The target is nitrogen regulatory protein P-II from Actinomycetota: MDESWALAQMTRIEVVIAGEDVPLVTELLSEVGATGFTVVSNVSGLGHSGYHQGRLLFNDRNALSLITVVLPAERVRPLLDGLRSLLAHRSGVLLVSDTWVSRPEYFQ

The starting binder is a nanobody, numbered sequentially along its chain: QVQLQESGGGLVQAGGSLRLSCAVSGISVNKLLFYWYRQAPGKQRELVAIITRKGLRIYADSAKGRFTISRDNTKNTVYLQMDNLKPEDTAVYYCNAFRGPDQYWGQGTQVTVSS

The two are predicted to dock like this:
Amino acid sequence: MDESWALAQMTRIEVVIAGEDVPLVTELLSEVGATGFTVVSNVSGLGHSGYHQGRLLFNDRNALSLITVVLPAERVRPLLDGLRSLLAHRSGVLLVSDTWVSRPEYFQ
Amino acid sequence: QVQLQESGGGLVQAGGSLRLSCAVSGISVNKLLFYWYRQAPGKQRELVAIITRKGLRIYADSAKGRFTISRDNTKNTVYLQMDNLKPEDTAVYYCNAFRGPDQYWGQGTQVTVSS
């Protein structure tokens, strides 16, 4: 990093999945060496299988969670391979995008 | 140095079984995340199975119900038991392991399934 304020390109992966399946995803994230991820519980949305509504006072098994992680490109393939297999028989969405981060050392 | 060595490949008739081994040196297998991949000629390498340090097993659709990944800490080896083999399972099989950011590959072992 030549400048401390310069943005570095990374890969952002977002998984929307039923709350009961979150531990499978977070185990895989930890195993591939992701240094951090964010989980947002009890989200709502309309998707392929119908409308889902999050409830802040209850951990509804059918409520959706959003998992967001940013990592360098070399870690993306093993994570996506595992996620694709996990999602093959589960309701869920996997989104992959480019992103730019200000502190690339936080996303090793 | 951490090293992975596959063995157990060979020629087998359709419907038969093989057990692949990935012997590990330089580290205990229980500290590693393991993938089995395979690559057929002219095709991209594809996932077959994963075993995590906690014992979660994840299978590609092509392997589910027929293949079993396992770990033997006493022999420091990861296995892929392959049953009901089909000609489309013919490929070079690779074990691939992770310790955090570090990645290790074996040399591969050929599996050939004749009809």
């Amino acid at each position: 990093m030549d400048e401390s304020w310069a943005l570095a390109q990374m890969t952002r992966i977002e998984v929307v999945i039923a709350g009961e399946d979150v531990p499978l995803v977070t185990e895989l994230l930890s195993e591939v060496g992701a240094t951090g991820f964010t989980v947002v519980s009890n989200v709502s949305g309309l998707g392929h299988s119908g409308y889902h509504q999050g409830r802040l006072l209850f951990n509804d098994r059918n409520a959706l969670s959003l998992i967001t992680v940013v990592l360098p490109a070399e870690r993306v393939r093993p994570l996506l391979d595992g996620l694709r297999s996990l999602l093959a028989h589960r309701s869920g969405v996997l989104l992959v995008s480019d992103t730019w981060v200000s502190r690339p050392e936080y996303f090793q | 140095q951490v090293q992975l060595q596959e063995s157990g490949g060979g020629l087998v008739q359709a419907g038969g079984s093989l057990r692949l081994s990935c012997a590990v040196s330089g580290i205990s297998v229980n500290k590693l995340l393991f993938y089995w991949y395979r690559q057929a000629p002219g095709k991209q390498r594809e996932l077959v199975a994963i075993i995590t340090r906690k014992g979660l097993r994840i299978y590609a659709d092509s392997a589910k119900g027929r293949f079993t990944i396992s770990r033997d800490n006493t022999k420091n080896t990861v296995y892929l038991q392959m049953d009901n083999l089909k000609p489309e399972d013919t490929a070079v099989y690779y074990c691939n392991a992770f310790r955090g950011p570090d990645q290790y590959w074996g040399q591969g072992t050929q599996v050939t399934v004749s009809s």

All structures and effects on binding described here come from computation, not from experiment.

The first mutant carries L56V in the binder's CDR2, where leucine rests against target L24 and E27. What L56V does to predicted binding is weaken it. Valine still meets E27 but no longer reaches L24, and binder I58 loses target S85. The shorter, β-branched side chain probably covers this helix less well. The starting design remains the incumbent, the best design so far.

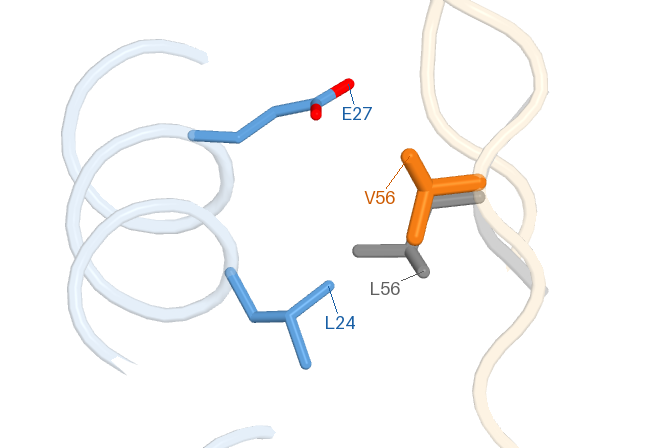
L56V beside target L24 and E27, with the old side chain in gray, the new one in orange and target residues in blue. Dashes in these pictures mark polar contacts in a single prediction; the discussion ignores those that don't recur across predictions.

Y35W alters a CDR1 tyrosine that lies against target P78 and hydrogen-bonds to its backbone. For this mutant, predicted affinity relative to the incumbent falls sharply. The binder cannot be placed reliably, so its new contacts are unknown. Tryptophan is bulkier and lacks the hydroxyl, and it may be unable to reproduce the tyrosine's fit.

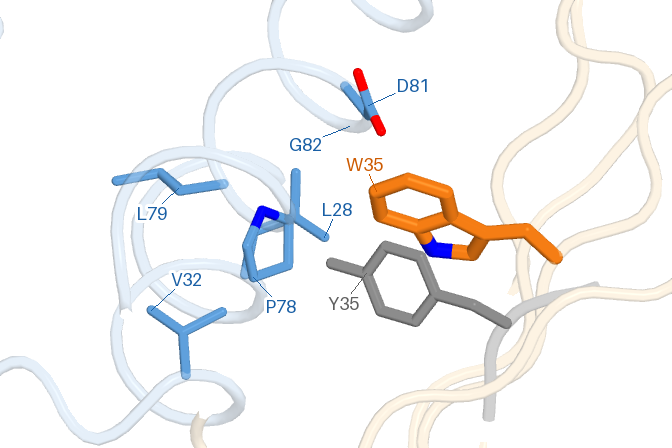
Y35W with target L28, V32, P78, L79, D81 and G82.

L33Y replaces a CDR1 leucine that contacts target E31 and V32. Under this swap, modelled affinity goes down steeply. Tyrosine keeps both partners and adds hydrogen bonds to their backbones, so the contacts do not explain the loss. Extra hydrogen bonds evidently do not guarantee a better interface.

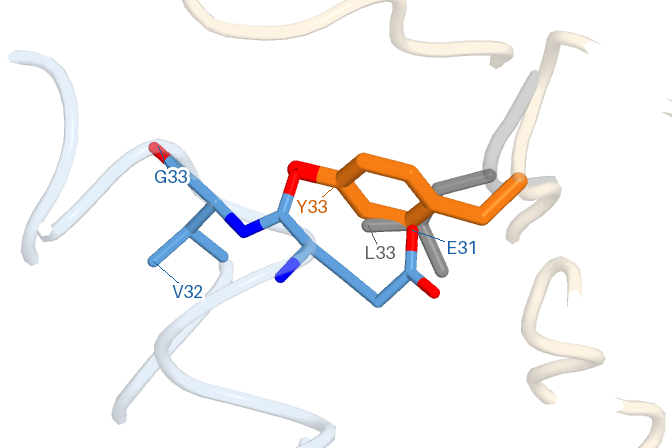
L33Y with target E31, V32 and G33.

In CDR3, P101W replaces a proline that only grazes target R75. Predicted binding strength for this mutant seems about level with the incumbent, and the swap is not kept. Tryptophan spreads over target G33, R75 and Q108, which suggests that covering this patch brings little net benefit.

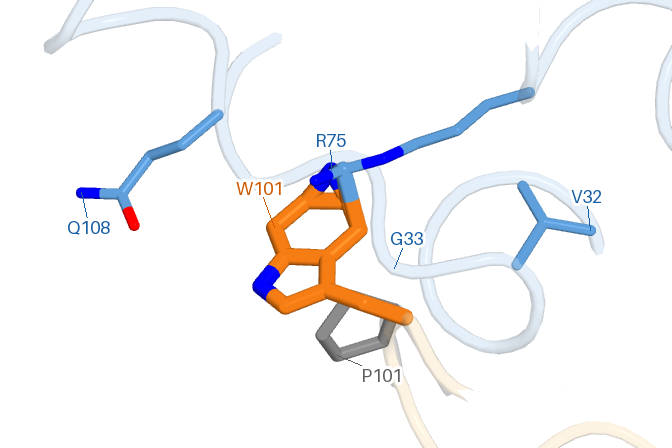
P101W with target V32, G33, R75 and Q108.

The next mutant combines I50F, T52S and L56K in CDR2. Binder I50 brushes target G82, T52 hydrogen-bonds to target E27 and touches E31, and L56 lies on target L24 and E27. Computed binding after these swaps is far worse than that of the incumbent. No dependable pose emerges, and the loss cannot be assigned to any single swap.

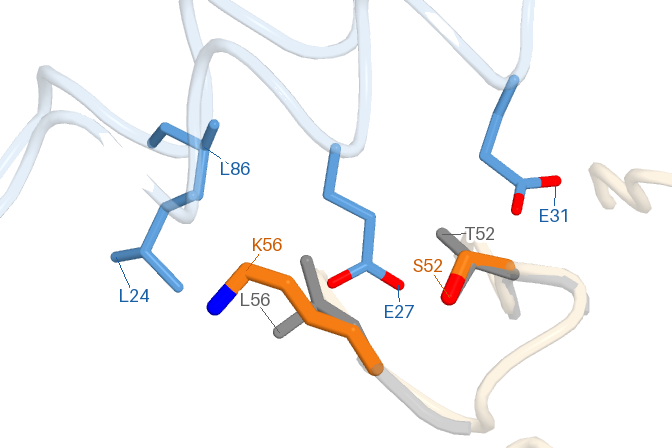
L56K and T52S, laid onto the earlier design's pose, with target L24, E27, E31 and L86.

L56D puts an acid in place of the binder leucine that contacts target L24 and E27. For binding to the target, L56D is predicted to be beneficial, and this mutant becomes the incumbent. Aspartate keeps both contacts, and binder L33 gains target L28. The new charge sits near the like charge of target E27, so electrostatics offers no obvious explanation. Retaining L24, which valine lost, and a small resettling of the binder may matter more.

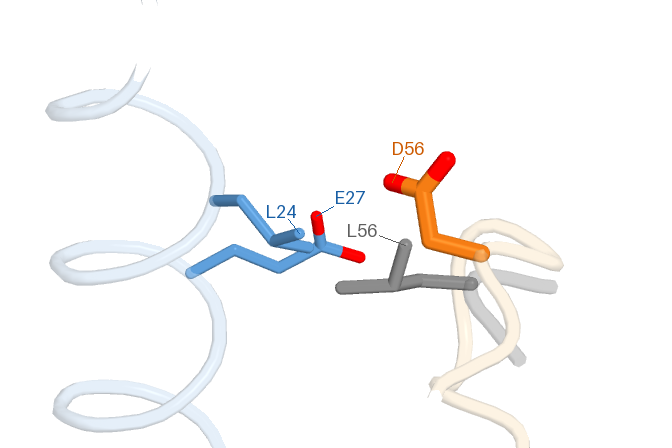
L56D with target L24 and E27.

On the L56D background, T52F replaces a CDR2 threonine that touches and hydrogen-bonds to target E27. What T52F does to modelled binding is weaken it greatly. The complex has no trustworthy pose from which to read contacts. Phenylalanine cannot make the threonine's hydrogen bond, and with the surrounding loops as they are, it may gain nothing in exchange.

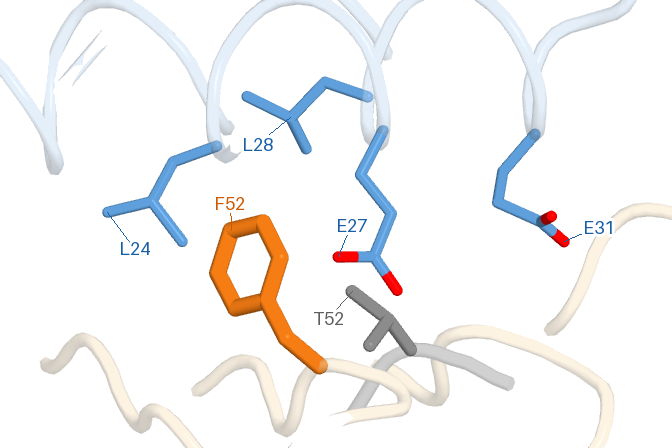
T52F with target L24, E27, L28 and E31.

Y35F, R53K and I58L are made together. Binder Y35 holds target P78, R53 lies against target E31 and bonds to it through its own backbone, and I58 contacts target L24, S85 and L86. For this mutant, expected affinity relative to the incumbent falls a long way. K53 preserves the arginine's contacts, but F35 loses the hydrogen bond to P78 and L58 loses L86. Binder L33 also leaves target L28 and V32, and binder D56 leaves target E27. These conservative swaps appear to loosen the fit in several places, though their shares cannot be separated.

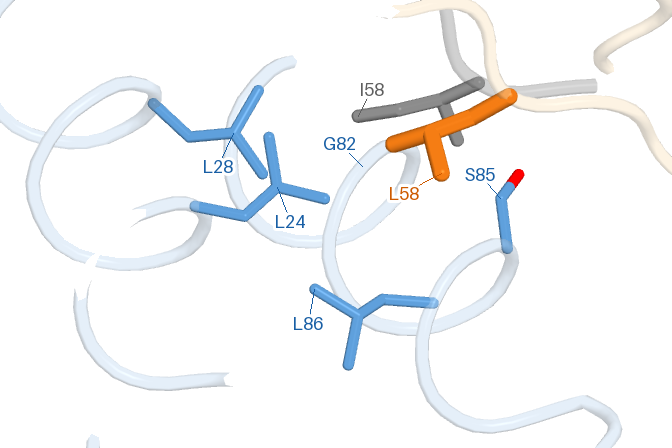
I58L with target L24, L28, G82, S85 and L86.

Another mutant joins T52F with K54A and G100K. Binder T52 and K54 both contact target E27, the threonine with a hydrogen bond, while G100 in CDR3 skims target E31, V32 and G33. Under these swaps, predicted affinity goes down heavily. The binder's position is again uncertain, so all that can be said is that K54A and G100K together do not offset T52F.

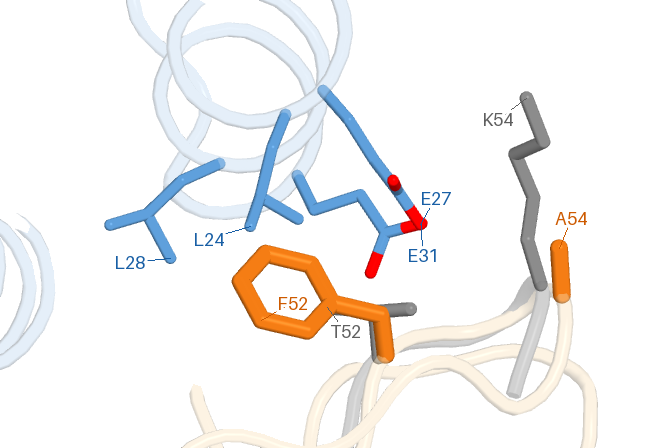
T52F and K54A, laid onto the earlier design's pose, with target L24, E27, L28 and E31.

T52F and G100K are next combined with P101G. In the incumbent, T52 hydrogen-bonds to target E27, G100 lightly touches target E31 to G33, and the backbone of P101 bonds to target R75. Predicted binding strength for this mutant seems higher than for the incumbent, and all three swaps are carried forward alongside L56D.

Binder F52 now lies across target L24, E27 and L28. The backbone of binder K100 bonds to target E31, and binder G101 pairs with E31 backbone to backbone. Binder R53 moves its backbone hydrogen bond from E31 to E27, L33 trades target V32 for E27, I50 settles on target G82, and K54 releases E27. Since T52F fared badly in both mutants that kept P101, a plausible reading is that glycine frees CDR3 to adopt an arrangement in which the ring can use the target's leucines. P101G is not tested alone, however, so the credit belongs to the combination.

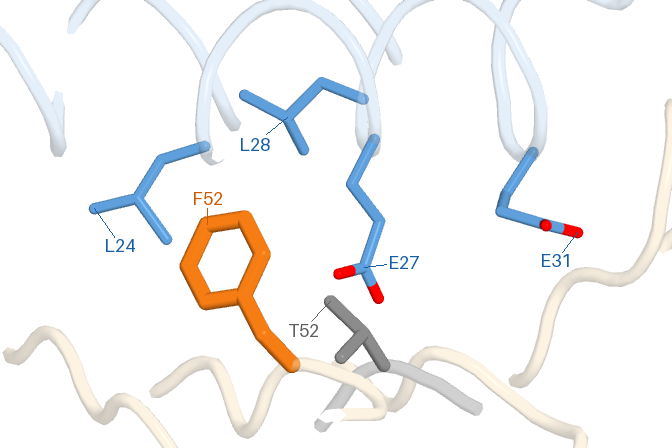
T52F among target L24, E27, L28 and E31.

F98H, R99P and G101E then alter CDR3. Binder F98 contacts target E31, V32 and P78, R99 grazes E31, and G101 bonds to the E31 backbone. Modelled binding after these swaps is much worse than that of the incumbent. H98 retains only E31, P99 remains marginal, and E101 loses the backbone bond and merely brushes target R75. Binder Y35 parts from P78 and L33 from target L28, although binder K64 gains target H89. A reshaped CDR3 probably disturbs its CDR1 neighbours, but no one swap can be blamed.

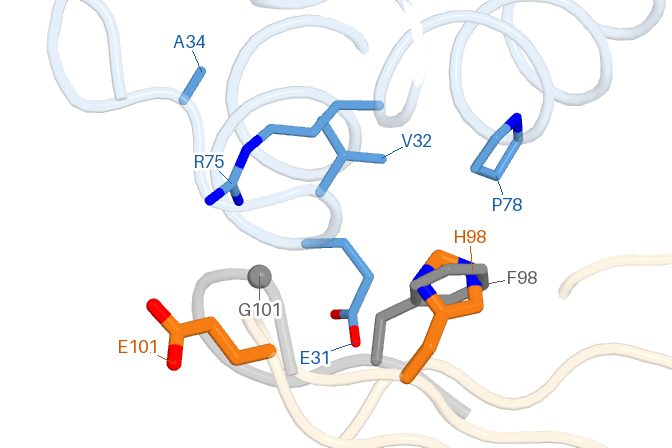
F98H and G101E with target E31, V32, A34, R75 and P78.

G101H changes only the binder glycine whose backbone pairs with that of target E31. For predicted binding, this swap is very harmful. No reliable pose is obtained. Tryptophan was tolerated here in the starting design, so bulk alone is an unlikely cause. The incumbent's loop may instead depend on a backbone shape or close approach that glycine allows.

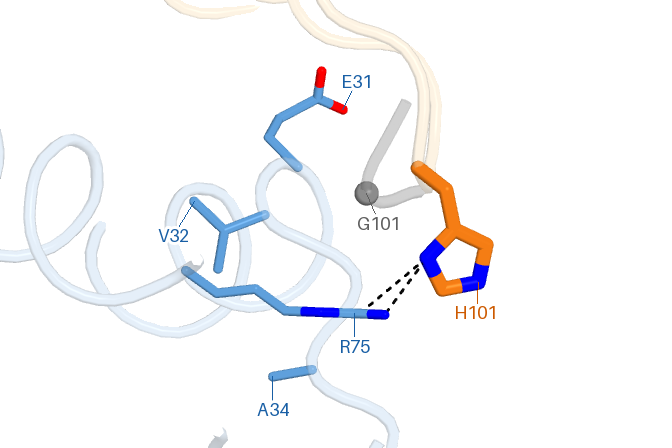
G101H with target E31, V32, A34 and R75.

Y35K exchanges the binder ring that rests on target P78, and the hydroxyl that bonds to its backbone, for a flexible cation. What Y35K does to computed binding is weaken it severely. Lysine abandons P78 for a salt bridge with target E31, binder R53 shifts its own salt bridge from E31 to target E27, and binder I50 loses target G82. The new ion pair seems to displace an existing one while leaving P78 without the tyrosine's support.

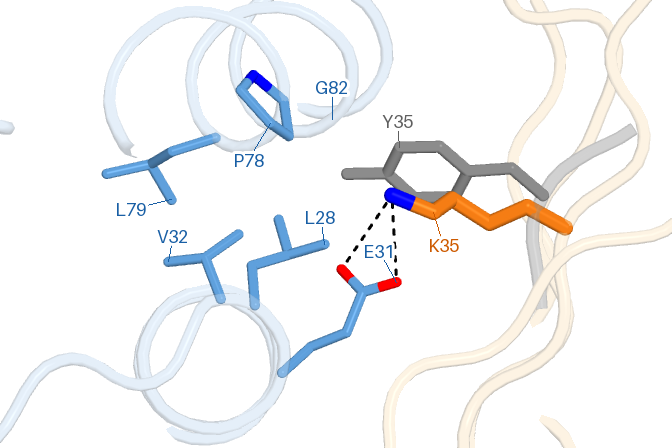
Y35K with target L28, E31, V32, P78, L79 and G82.

I58Y enlarges a CDR2 residue that sits against target S85 and L86. For this mutant, predicted affinity relative to the incumbent falls markedly. Tyrosine keeps both contacts and hydrogen-bonds to target R90. However, binder F52 exchanges target L24 for L86, binder L33 loses target E27, and binder D61 loses its hydrogen bond to target H89. The larger side chain may nudge its neighbours out of place.

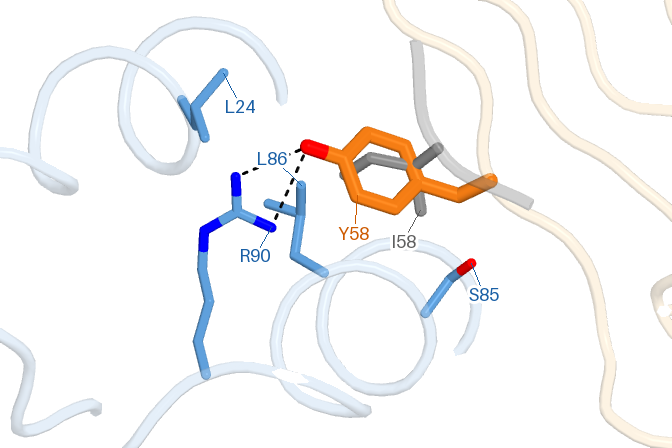
I58Y with target L24, S85, L86 and R90.

Y35V, R99H and K100S are introduced together. Binder Y35 engages target P78, R99 just reaches target E31, and K100 bonds to E31 through its backbone. Under these swaps, expected affinity goes down substantially. H99 and S100 keep the contacts of their predecessors, whereas V35 has no lasting contact with the target. Binder L33 and R53 lose their packing against target E27, I50 leaves target G82, and K64 gains target H89. Loss of the tyrosine is a likely contributor, given the single swaps at this position, but it is not isolated here.

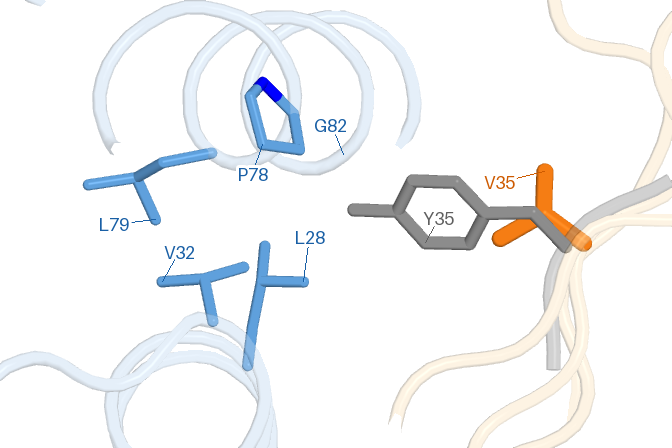
Y35V with target L28, V32, P78, L79 and G82.

F98L replaces the CDR3 ring that contacts target E31, V32 and P78. Modelled binding strength for this mutant seems roughly level with the incumbent, which stays in place. Leucine keeps E31 and P78 but gives up V32, and binder L33 loses target E27. A sizeable hydrophobic side chain appears sufficient here, even without an aromatic ring.

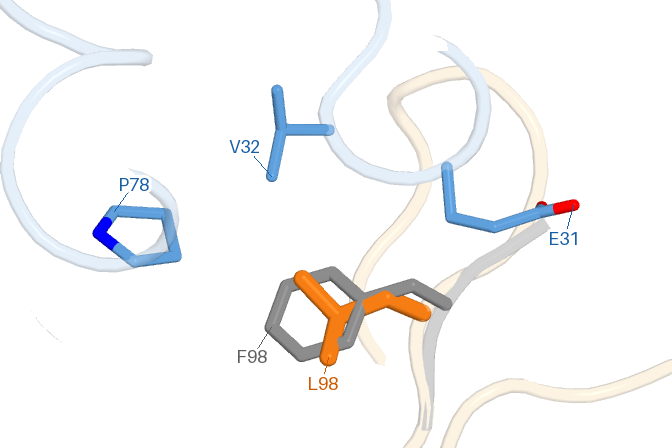
F98L with target E31, V32 and P78.

F52L, K100A and G101V change the binder ring lying on target L24, E27 and L28 and the CDR3 residues whose backbones bond to target E31. Predicted binding after these swaps is far worse than that of the incumbent. L52 touches E27 and E31 but neither target leucine, while A100 and V101 lose their bonds to E31 and only skim target V32 and R75, respectively. Binder L33 returns to V32 at the expense of E27 and L28, the R53 backbone returns to E31, K54 regains E27, and I50 leaves target G82. This resembles the earlier interface, supporting the idea that the three positions act together.

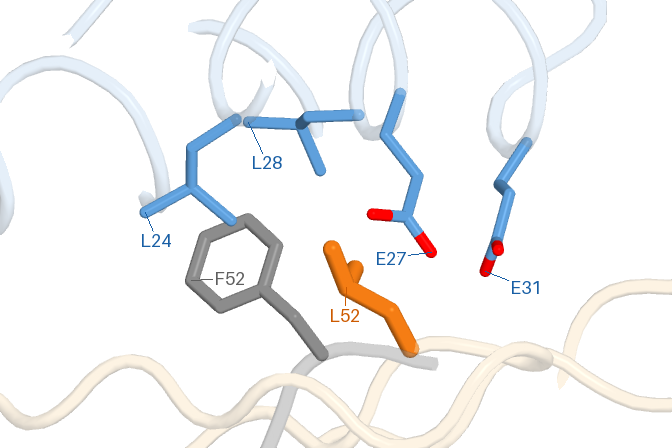
F52L with target L24, E27, L28 and E31.

The best design overall carries T52F, L56D, G100K and P101G. Its interface is modelled with confidence, and it is predicted to bind far better than the starting nanobody.

Its sequence is: QVQLQESGGGLVQAGGSLRLSCAVSGISVNKLLFYWYRQAPGKQRELVAIIFRKGDRIYADSAKGRFTISRDNTKNTVYLQMDNLKPEDTAVYYCNAFRKGDQYWGQGTQVTVSS

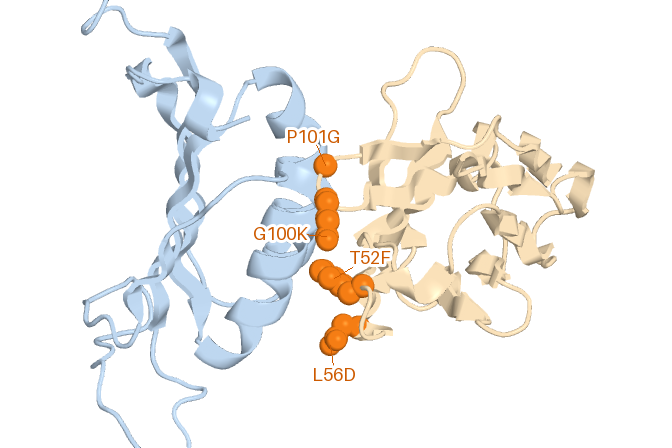
The whole final complex, with the target in pale blue, the binder in pale orange and the side chains that differ from the start as orange spheres.

The predictions favor a binder that spans two helical stretches of the target, L24 to V32 and P78 to L86. On the first, binder L33 and F52 provide hydrophobic cover, R53 forms a salt bridge with target E31, and the backbones of K100 and G101 bond to the same glutamate. Phenylalanine at 52 is favored only in the company of K100 and G101. At binder position 56, aspartate, which keeps contact with target L24, does better than leucine or valine despite the acidic surface nearby.

On the second stretch, the predictions favor tyrosine at binder position 35, with its ring on target P78 and its hydroxyl bonded to the backbone. Position 98 accepts phenylalanine or leucine, and isoleucine suits position 58 against target S85 and L86. Binder I50 meets target G82, framework Y37 and L47 meet target D81, and framework D61 bonds to target H89, although none of these is tested individually.

The predictions argue against replacing binder Y35, placing tyrosine at 33 or 58, introducing F52 alone, or adding a side chain at 101 once the glycine pairs with target E31. A new hydrogen bond or salt bridge is not enough by itself, and the favored designs are those that preserve close packing on both helices.